Researcher: The target is a DRBM domain-containing protein from Amniota, possibly just one domain of it: MVAASPGKTPISLLQEYGTRLGRTPGYDLLKAEGQAHQPNFTFRVTLGDISCTGQGPSKKAAKHKAAEVALRLLRGGGAMLEPLEQRWGLGGH

The starting binder is an antibody Fv: VH: QITLKESGPTLVKPTQTLTLTCTFSGFSLNTRNNGVSWIRQPPGKALEWLASIYRKDRKRNNPSLKSRLTVTKDTSKNQVVLTMTNMDPVDTATYYCARAQQYGASITLFGIWGQGTLVTVSS VL: DIQMTQSPSSLSTSVGDRVTITCRASQDIRYNLAWYQQKPGKAPKLLIYVADALESGVASRFSGSGSGTDFTFTISSLQPEDVATYFCQQDYSFPLTFGQGTKLEIK

Folding the sequences together gives this model.
């Protein structure tokens, strides 16, 4: 069911990326806070050595945001020493 | 528990060479997910990144200071040494060492810092 | 080199107020932007990375947003302990560069 969705969500894209590298994303709810009219949820996502969080006004939004942050980190760019794919698959030794 | 501490002279005369040592614990420069960086802050001014050193003696120096900077490491002692030649009063600053930690593909953000040491360059 | 310009350079406001600080990069740095807090006489503390991700142990009243060249740091409700200088850092390319800082005070 999962792989056929056009216009894929960040959660789906992160799962696909992880599968190619032999790893599975994990999600944890860390916090539910704020007042009832302005709730704030925090989710953590982990994938290999990536660990980051996302916040949002609902659990779904916070999880979605955590996946977006992870995808930004995976796509890299900028001041890198080596590609992330190498570190996960090739850099274990 | 990760810690870093800067040590070295606090007063240096113009034209002299500054040597600072960063002694750290709780992590190793033999791993791919760590680096040590030197950052300075003149009184009341912006932070300036100076240099970073990683495993396998990989280094990056600020090109504006490249000819003046040398960074070396002794992994067995958990130490990194910054040498900066031809000091001038404009180099008066608090000098920090910091752990450059992995956030995704980059080892370029500084989650743990030493307390810093003020180095004054004056006659 | 990528120049980082913060605005305002200083800000004085009341406890409970919403605080907004901006950081502009001289070129597209995608999401490669972090925010730090520095209290007087102390080392900086990393608050936010990748433009809007909160570092572990950092209060949820702190947030970030933006991409490309324009970035915003927000304190949703200012607390007394938030008196500090705040600054951004790009890690898109070497040399790593910092904004000049925004000094935040309480009226």
């Amino acid at each position: 069911m999962v792989a056929a969705s056009p216009g894929k969500t960040p959660i789906s894209l992160l799962q696909e990326y992880g599968t190619r590298l032999g790893r599975t994303p994990g999600y944890d709810l860390l916090k539910a806070e704020g007042q009832a009219h302005q709730p704030n949820f925090t989710f953590r996502v982990t994938l290999g050595d990536i660990s980051c969080t996302g916040q949002g006004p609902s659990k779904k939004a916070a999880k979605h945001k955590a996946a977006e942050v992870a995808l930004r980190l995976l796509r890299g760019g900028g001041a890198m020493l080596e590609p992330l794919e190498q570190r996960w698959g090739l850099g274990g030794h | 528990q990760i810690t870093l501490k800067e040590s070295g002279p606090t007063l240096v005369k113009p034209t002299q060479t500054l040597t600072l040592t960063c002694t750290f614990s709780g992590f190793s420069l033999n791993t791919r997910n760590n680096g040590v960086s030197w950052i300075r802050q003149p009184p009341g001014k912006a932070l300036e990144w100076l240099a970073s050193i990683y495993r396998k003696d990989r280094k990056r120096n600020n090109p504006s200071l490249k000819s003046r900077l040398t960074v070396t490491k002794d992994t067995s002692k958990n130490q990194v040494v910054l040498t900066m030649t031809n000091m001038d009063p404009v180099d008066t600053a608090t000098y920090y060492c910091a752990r450059a930690q992995q956030y995704g593909a980059s080892i370029t953000l500084f989650g743990i810092w030493g307390q810093g040491t003020l180095v004054t360059v004056s006659s | 080199d990528i120049q980082m310009t913060q605005s305002p350079s200083s800000l004085s406001t009341s406890v409970g107020d919403r605080v907004t600080i901006t950081c502009r990069a001289s070129q597209d740095i995608r999401y490669n932007l972090a925010w730090y807090q520095q209290k007087p006489g102390k080392a900086p503390k990393l608050l936010i990375y990748v433009a809007d991700a909160l570092e572990s142990g950092v209060a949820s009243r702190f947030s970030g947003s933006g991409s490309g060249t324009d970035f915003t740091f927000t304190i949703s409700s200012l607390q007394p302990e938030d008196v500090a200088t705040y600054f951004c850092q790009q890690d898109y390319s070497f040399p790593l560069t910092f904004g000049q800082g925004t000094k935040l005070e309480i009226k």

Where do they meet?

Modeller: HC and LC mark the binder's heavy and light chains, and residues without a chain label are the target's. Numbering is sequential along each chain, with no antibody scheme. LC CDR2 faces the helix bearing Lys65, Val69, Arg72 and Leu73, and the strand at Cys52 and Thr53. LC CDR3 and the HC loops meet the stretch from Gly78 to Arg87. All effects on binding are estimated from modelled structures and have yet to be tested experimentally.

Researcher: With the start as the incumbent, what about glutamate in place of LC Tyr49, which rests on Cys52, and phenylalanine in place of LC Tyr92, whose backbone hydrogen-bonds to Gly78 and Ala79?

Modeller: Computed binding is about the same, so the incumbent stays. The glutamate finds no lasting partner. The phenylalanine keeps the backbone bonds, which need no tyrosine hydroxyl.

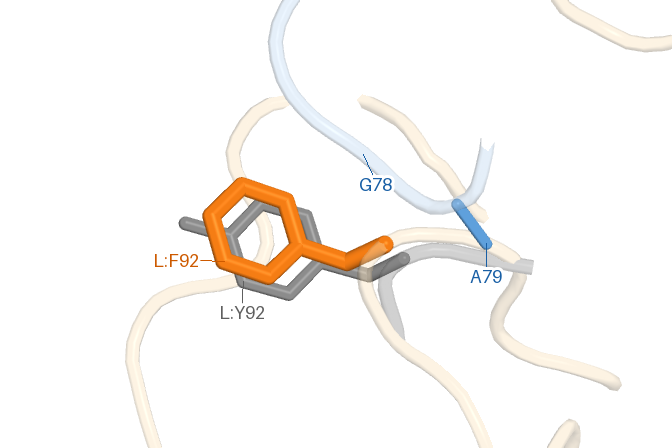
Phenylalanine (orange) in place of LC Tyr92 (gray), with the target's Gly78 and Ala79 in blue. The close-ups each come from a single predicted structure, whose polar contacts are dashed; the text goes by what most predictions agree on, which may be fewer bonds.

Researcher: And tryptophan in place of LC Asp52, which forms salt bridges with Lys65 and Arg72, plus methionine in place of LC Ser93, which grazes Gly78 and Ala79?

Modeller: This mutant underperforms badly in silico and has no reliable placement. Trading a small acid for a bulky ring between positive charges is a plausible cause, though the changes are not separated.

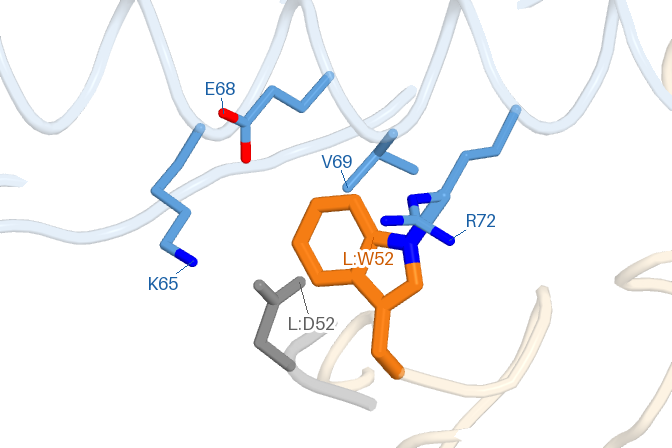
Tryptophan in place of LC Asp52, with Lys65, Glu68, Val69 and Arg72.

Researcher: LC Phe94 lies against Ala79. What does tryptophan in its place do?

Modeller: Predicted affinity hardly moves, and the change is not kept. The larger ring still lies on Ala79, so either aromatic seems to serve.

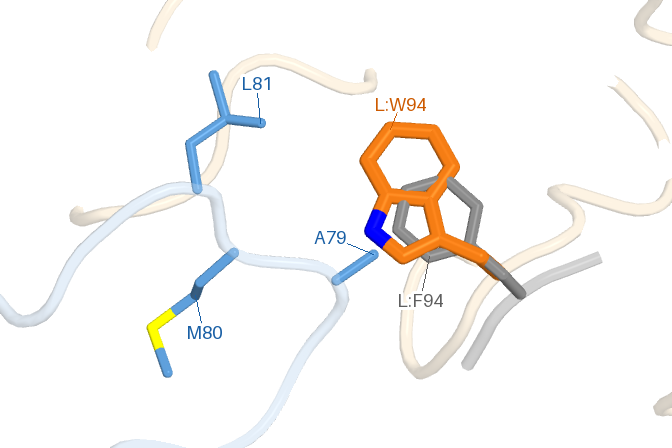
Tryptophan in place of LC Phe94, beside Ala79, Met80 and Leu81.

Researcher: What about histidine in place of HC Tyr103, which brushes Leu73, with arginine in place of LC Asp52, the partner of Lys65 and Arg72?

Modeller: Computed binding goes down sharply, and the pose is uncertain. Arginine would bring positive charge to a positive patch, so repulsion is likely, although the histidine may contribute.

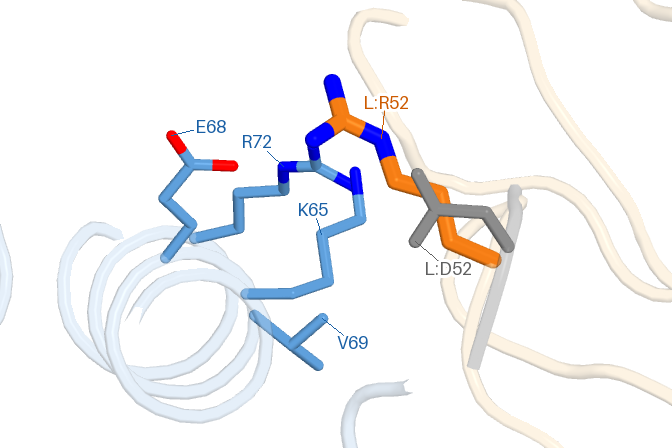
Arginine in place of LC Asp52, laid onto the incumbent's pose near Lys65, Glu68, Val69 and Arg72.

Researcher: And glutamate in place of LC Asp52, at those same salt bridges?

Modeller: It performs on a par in silico, and aspartate stays. Both bridges survive, though the longer acid comes near the like-charged Glu68. Charge appears to matter more here than exact length.

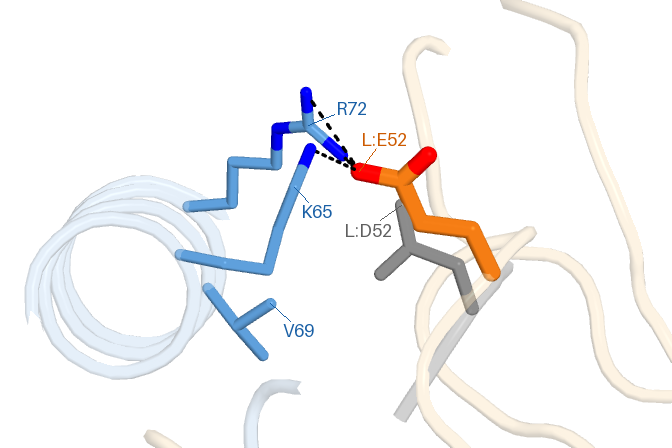
Glutamate in place of LC Asp52, with Lys65, Val69 and Arg72.

Researcher: How about serine in place of LC Ala53, which sits against Val69?

Modeller: Affinity is expected to stay similar, so alanine remains. Serine only skims Cys52, Thr53 and Val69, suggesting that this small packing contact can loosen at little cost.

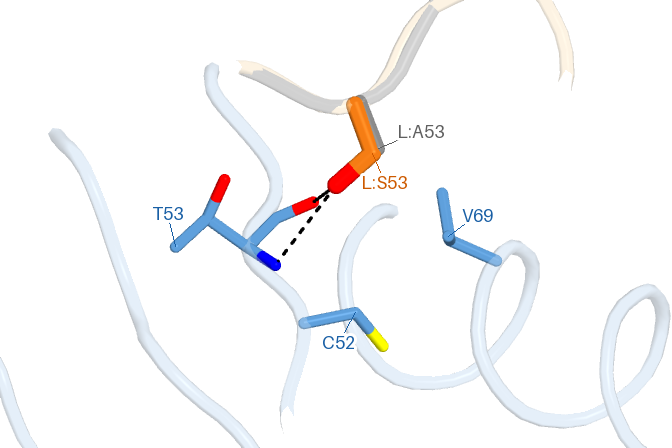
Serine in place of LC Ala53, near Cys52, Thr53 and Val69.

Researcher: Suppose tryptophan in place of the salt-bridging LC Asp52 comes with asparagine in place of LC Leu54, whose backbone bonds to Thr53?

Modeller: That is expected to reduce affinity greatly, and no dependable complex emerges. Each mutant lacking the acid also carries another change, but their shared outcome points to the lost bridges with Lys65 and Arg72.

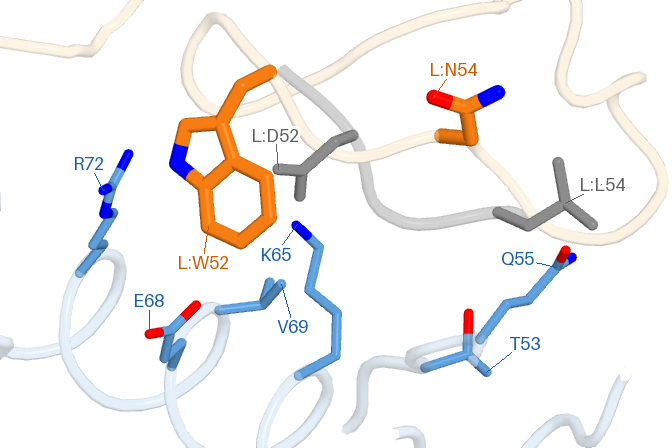
Tryptophan in place of LC Asp52 and asparagine in place of LC Leu54, with Thr53, Gln55, Lys65 and Arg72.

Researcher: In CDR3, HC Ala105 contacts Met80 and Leu84, and its backbone bonds to Arg87. What about glycine in its place?

Modeller: Computed binding goes up, and this becomes the incumbent. Glycine itself makes only faint contact, but HC Tyr103 settles on Leu73, HC Ser106 bonds to that residue's backbone, and HC Arg32 pairs with Asp49. Some contacts with Arg87 disappear. Removing the methyl may give the loop room or flexibility to seat its other residues.

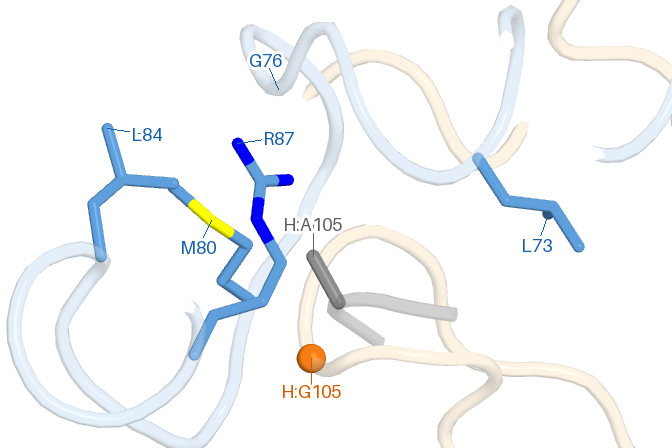
Glycine in place of HC Ala105, with Leu73, Gly76, Met80, Leu84 and Arg87.

Researcher: What of tyrosine in place of HC Arg55, now salt-bridged to Glu82, and valine in place of LC Leu54, with its backbone bond to Thr53?

Modeller: The mutant ties in silico and is set aside. Tyrosine has no stable contact, and valine scarcely reaches Thr53. HC Arg58 picks up a bridge to Glu82, which may compensate.

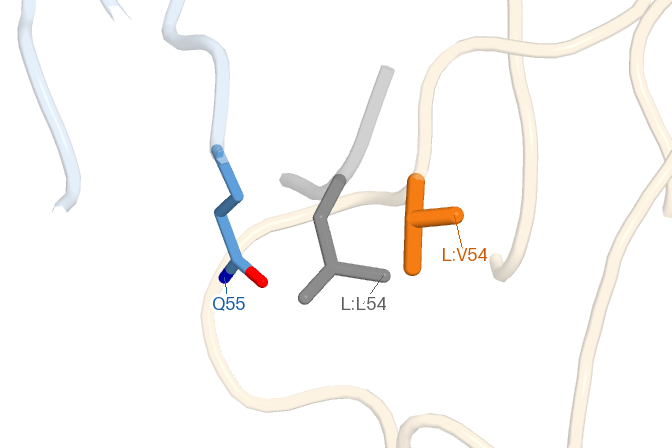
Valine in place of LC Leu54, beside Gln55.

Researcher: LC Val50 touches Val69 and Arg72 and makes a backbone bond to the latter. What about phenylalanine there, with lysine in place of LC Tyr92, backbone-bonded to Ala79?

Modeller: Computed binding goes down steeply, leaving no trustworthy contacts to read. A ring may not fit where valine sits so close to the helix, but the lysine cannot be cleared of blame.

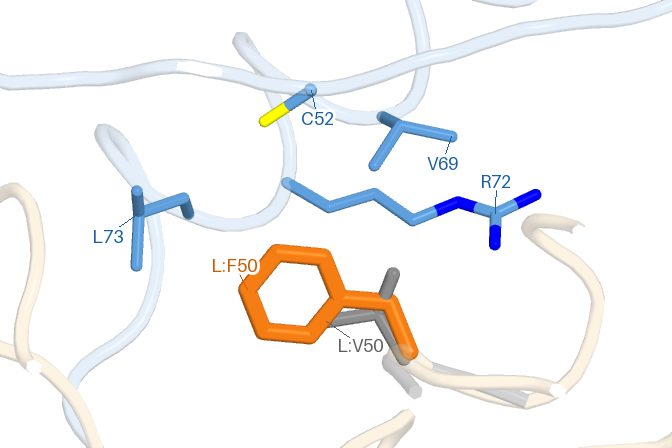
Phenylalanine in place of LC Val50, with Cys52, Val69, Arg72 and Leu73.

Researcher: And asparagine in place of HC Thr108, which grazes Ala79, plus proline in place of LC Tyr49, now lightly touching Cys52, Thr53 and Val69?

Modeller: It underperforms by a wide margin in silico, with no convincing pose. Such faint contacts do not explain the drop. Proline might distort the framework leading into LC CDR2, though its effect is not isolated.

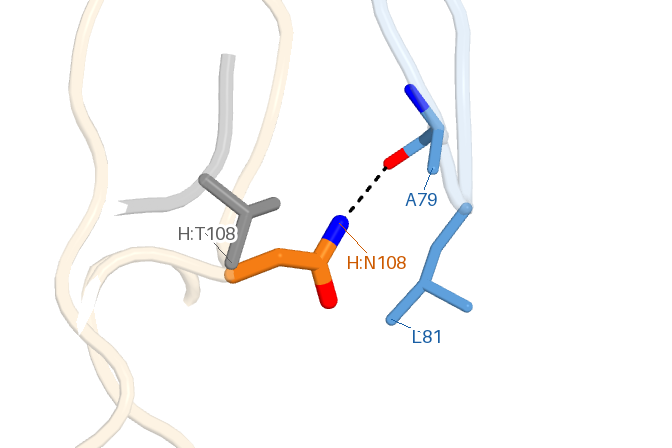
Asparagine in place of HC Thr108, near Ala79 and Leu81.

Researcher: What about isoleucine in place of HC Gln102, which lies on Leu81 and bonds to its backbone, with threonine in place of LC Asp91, backbone-bonded to Ala79?

Modeller: The pair is expected to enhance affinity, and both changes join the incumbent. Isoleucine stays against Leu81, while threonine has no persistent contact. HC Gly105 gains a backbone bond to Leu81, and HC Arg58 bridges to Glu82. A nonpolar neighbour plausibly suits Leu81, but either change could be responsible.

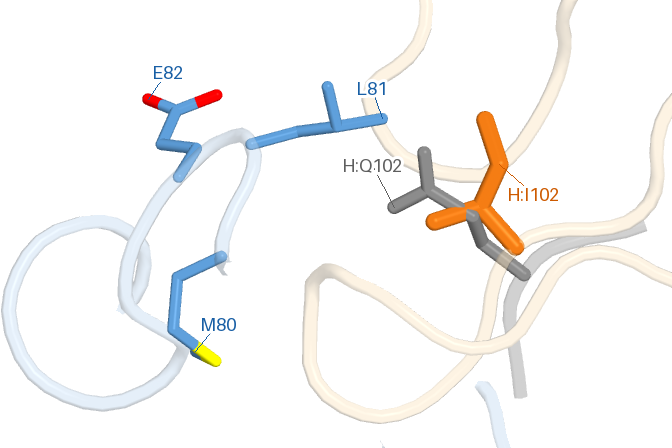
Isoleucine in place of HC Gln102, with Met80, Leu81 and Glu82.

Researcher: HC Arg58 now holds Glu82 and the Leu81 backbone, while LC Tyr92 lies along Gly77 and Gly78. What about leucine in place of the former and arginine in place of the latter?

Modeller: This mutant outperforms the incumbent in silico and replaces it. Leucine rests against Glu82, HC Tyr54 gains a hydrogen bond to that acid, and HC Arg60 bonds to the Met80 backbone. LC Arg92 bonds to the Gly77 backbone and pairs its own backbone with Ala79. Arginine may suit the exposed carbonyls of a glycine-rich loop, and other HC residues may make up for the lost salt bridge, but the credit belongs to the pair.

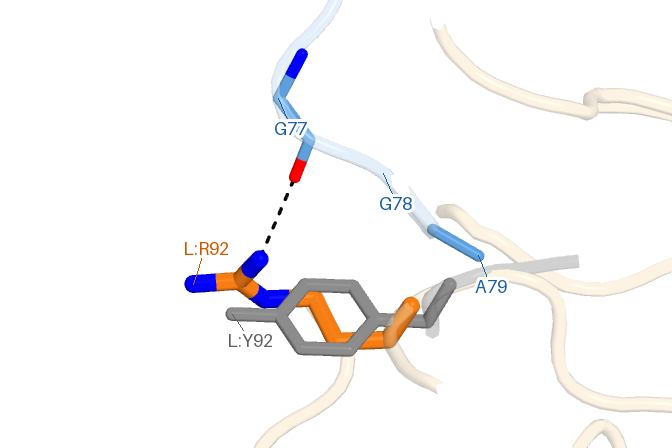
Arginine in place of LC Tyr92, beside Gly77, Gly78 and Ala79.

Researcher: How does tyrosine fare in place of HC Gly104, which just reaches Leu73, Glu82 and Leu84?

Modeller: Computed binding is essentially level, so glycine stays. The ring meets Leu74, Leu84 and Arg87, but HC Tyr54 loses its bond to Glu82. The gain and loss may cancel.

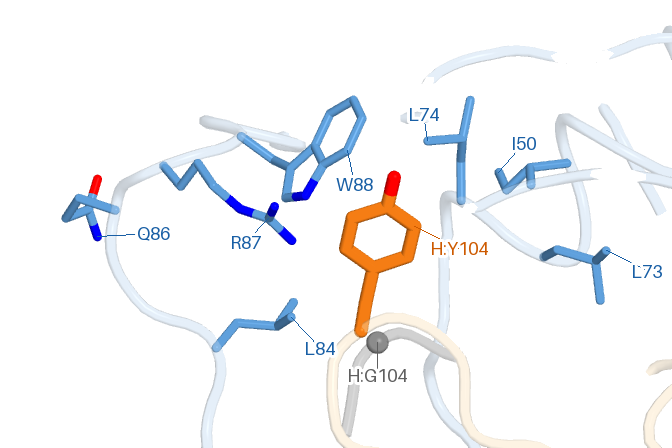
Tyrosine in place of HC Gly104, with Leu73, Leu74, Leu84 and Arg87.

Researcher: And asparagine in place of HC Arg55, bridged to Glu82, with arginine in place of HC Gly105, whose backbone pairs with Leu81 and Glu82?

Modeller: That is expected to reduce affinity. The new arginine keeps the Leu81 bond, touches Met80 and bridges to Glu82. However, asparagine finds no steady partner, and HC Tyr54 and HC Lys56 both let go of Glu82. The new bridge apparently cannot repay the disrupted network.

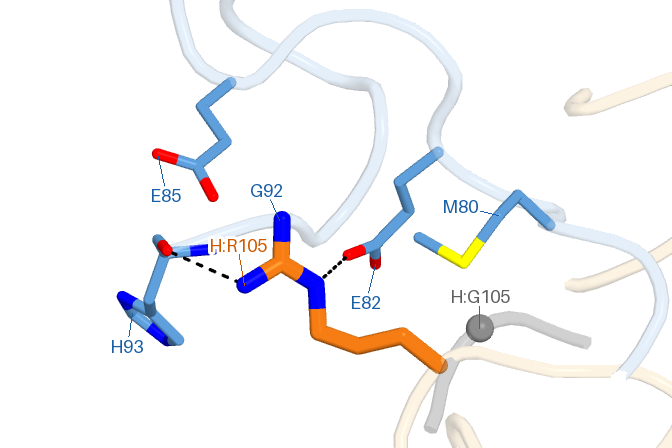
Arginine in place of HC Gly105, with Met80, Glu82 and Glu85.

Researcher: What about isoleucine alone in place of HC Gly105, at that same backbone pairing?

Modeller: Computed binding goes down. The backbone bonds vanish, and isoleucine only brushes Leu73, Leu74 and Trp88. HC Tyr54 and HC Arg55 also lose Glu82. Together with the alanine and arginine results, this suggests the loop sits best with no side chain here.

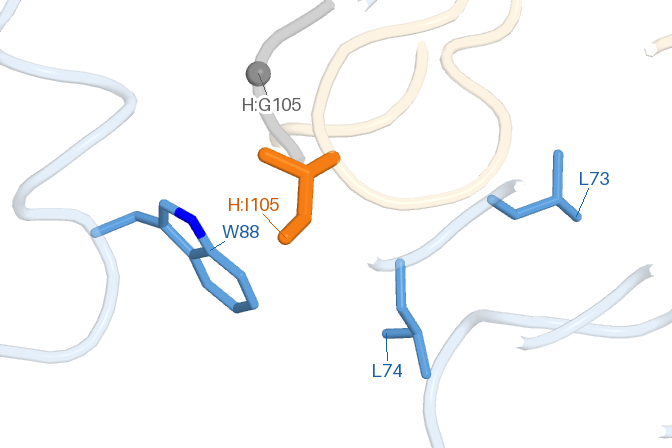
Isoleucine in place of HC Gly105, with the incumbent laid onto the mutant's pose near Leu73, Leu74 and Trp88.

Researcher: And glutamine in place of LC Leu54, which leans on Gln55 and bonds through its backbone to Thr53?

Modeller: Predicted affinity is much the same, and leucine stays. Glutamine preserves the Thr53 bond and hydrogen-bonds to Gln55, seemingly an even exchange for the packing.

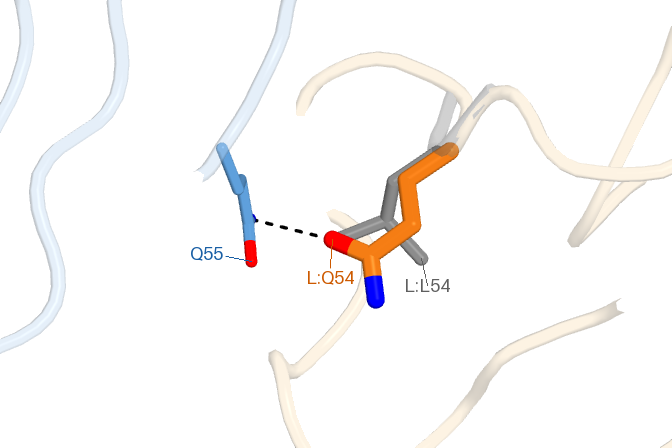
Glutamine in place of LC Leu54, beside Gln55.

Researcher: What about tryptophan in place of HC Ile102, against Leu81, and tyrosine in place of LC Val50, which touches and backbone-bonds to Arg72?

Modeller: The mutant underperforms severely in silico and cannot be placed with confidence. Either ring could crowd its site. The earlier phenylalanine mutant also hints at limited room around LC Val50, though neither isolates that position.

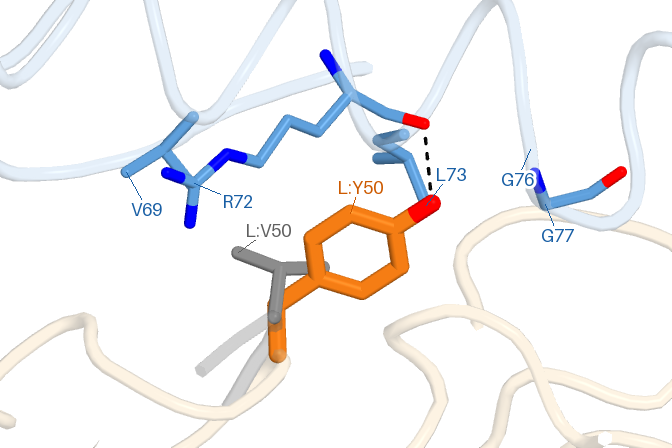
Tyrosine in place of LC Val50, with Val69, Arg72, Leu73, Gly76 and Gly77.

Researcher: Which design ranks highest overall?

Modeller: The incumbent carrying HC Leu58, HC Ile102, HC Gly105, LC Thr91 and LC Arg92, which far outperforms the start in silico: VH: QITLKESGPTLVKPTQTLTLTCTFSGFSLNTRNNGVSWIRQPPGKALEWLASIYRKDLKRNNPSLKSRLTVTKDTSKNQVVLTMTNMDPVDTATYYCARAQIYGGSITLFGIWGQGTLVTVSS VL: DIQMTQSPSSLSTSVGDRVTITCRASQDIRYNLAWYQQKPGKAPKLLIYVADALESGVASRFSGSGSGTDFTFTISSLQPEDVATYFCQQTRSFPLTFGQGTKLEIK

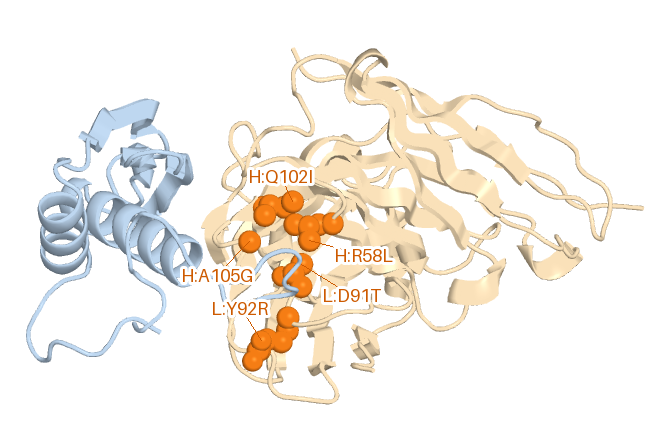
The whole final complex, with the target pale blue, the binder pale orange and side chains that differ from the start as orange spheres.

Researcher: So what does this target want from a binder?

Modeller: At the helix, the predictions favor an acid at LC position 52, either aspartate or glutamate, to meet Lys65 and Arg72. Compact neighbours, LC Val50 and LC Ala53, fit against Arg72 and Val69.

Along the loop from Gly77 to Glu82, they favor backbone pairing, with glycine at HC position 105 the best-supported single change. HC Ile102, HC Ile107 and an aromatic at LC position 94 give Leu81 nonpolar company, while HC Tyr54, HC Arg55 and HC Lys56 offer Glu82 a hydrogen bond and positive charge. HC Ile102 with LC Thr91, and HC Leu58 with LC Arg92, are supported only as pairs.

The predictions argue against a side chain at HC position 105. On the less direct evidence of paired changes, they also disfavor losing the acid at LC position 52, an aromatic at LC position 50 and proline at LC position 49.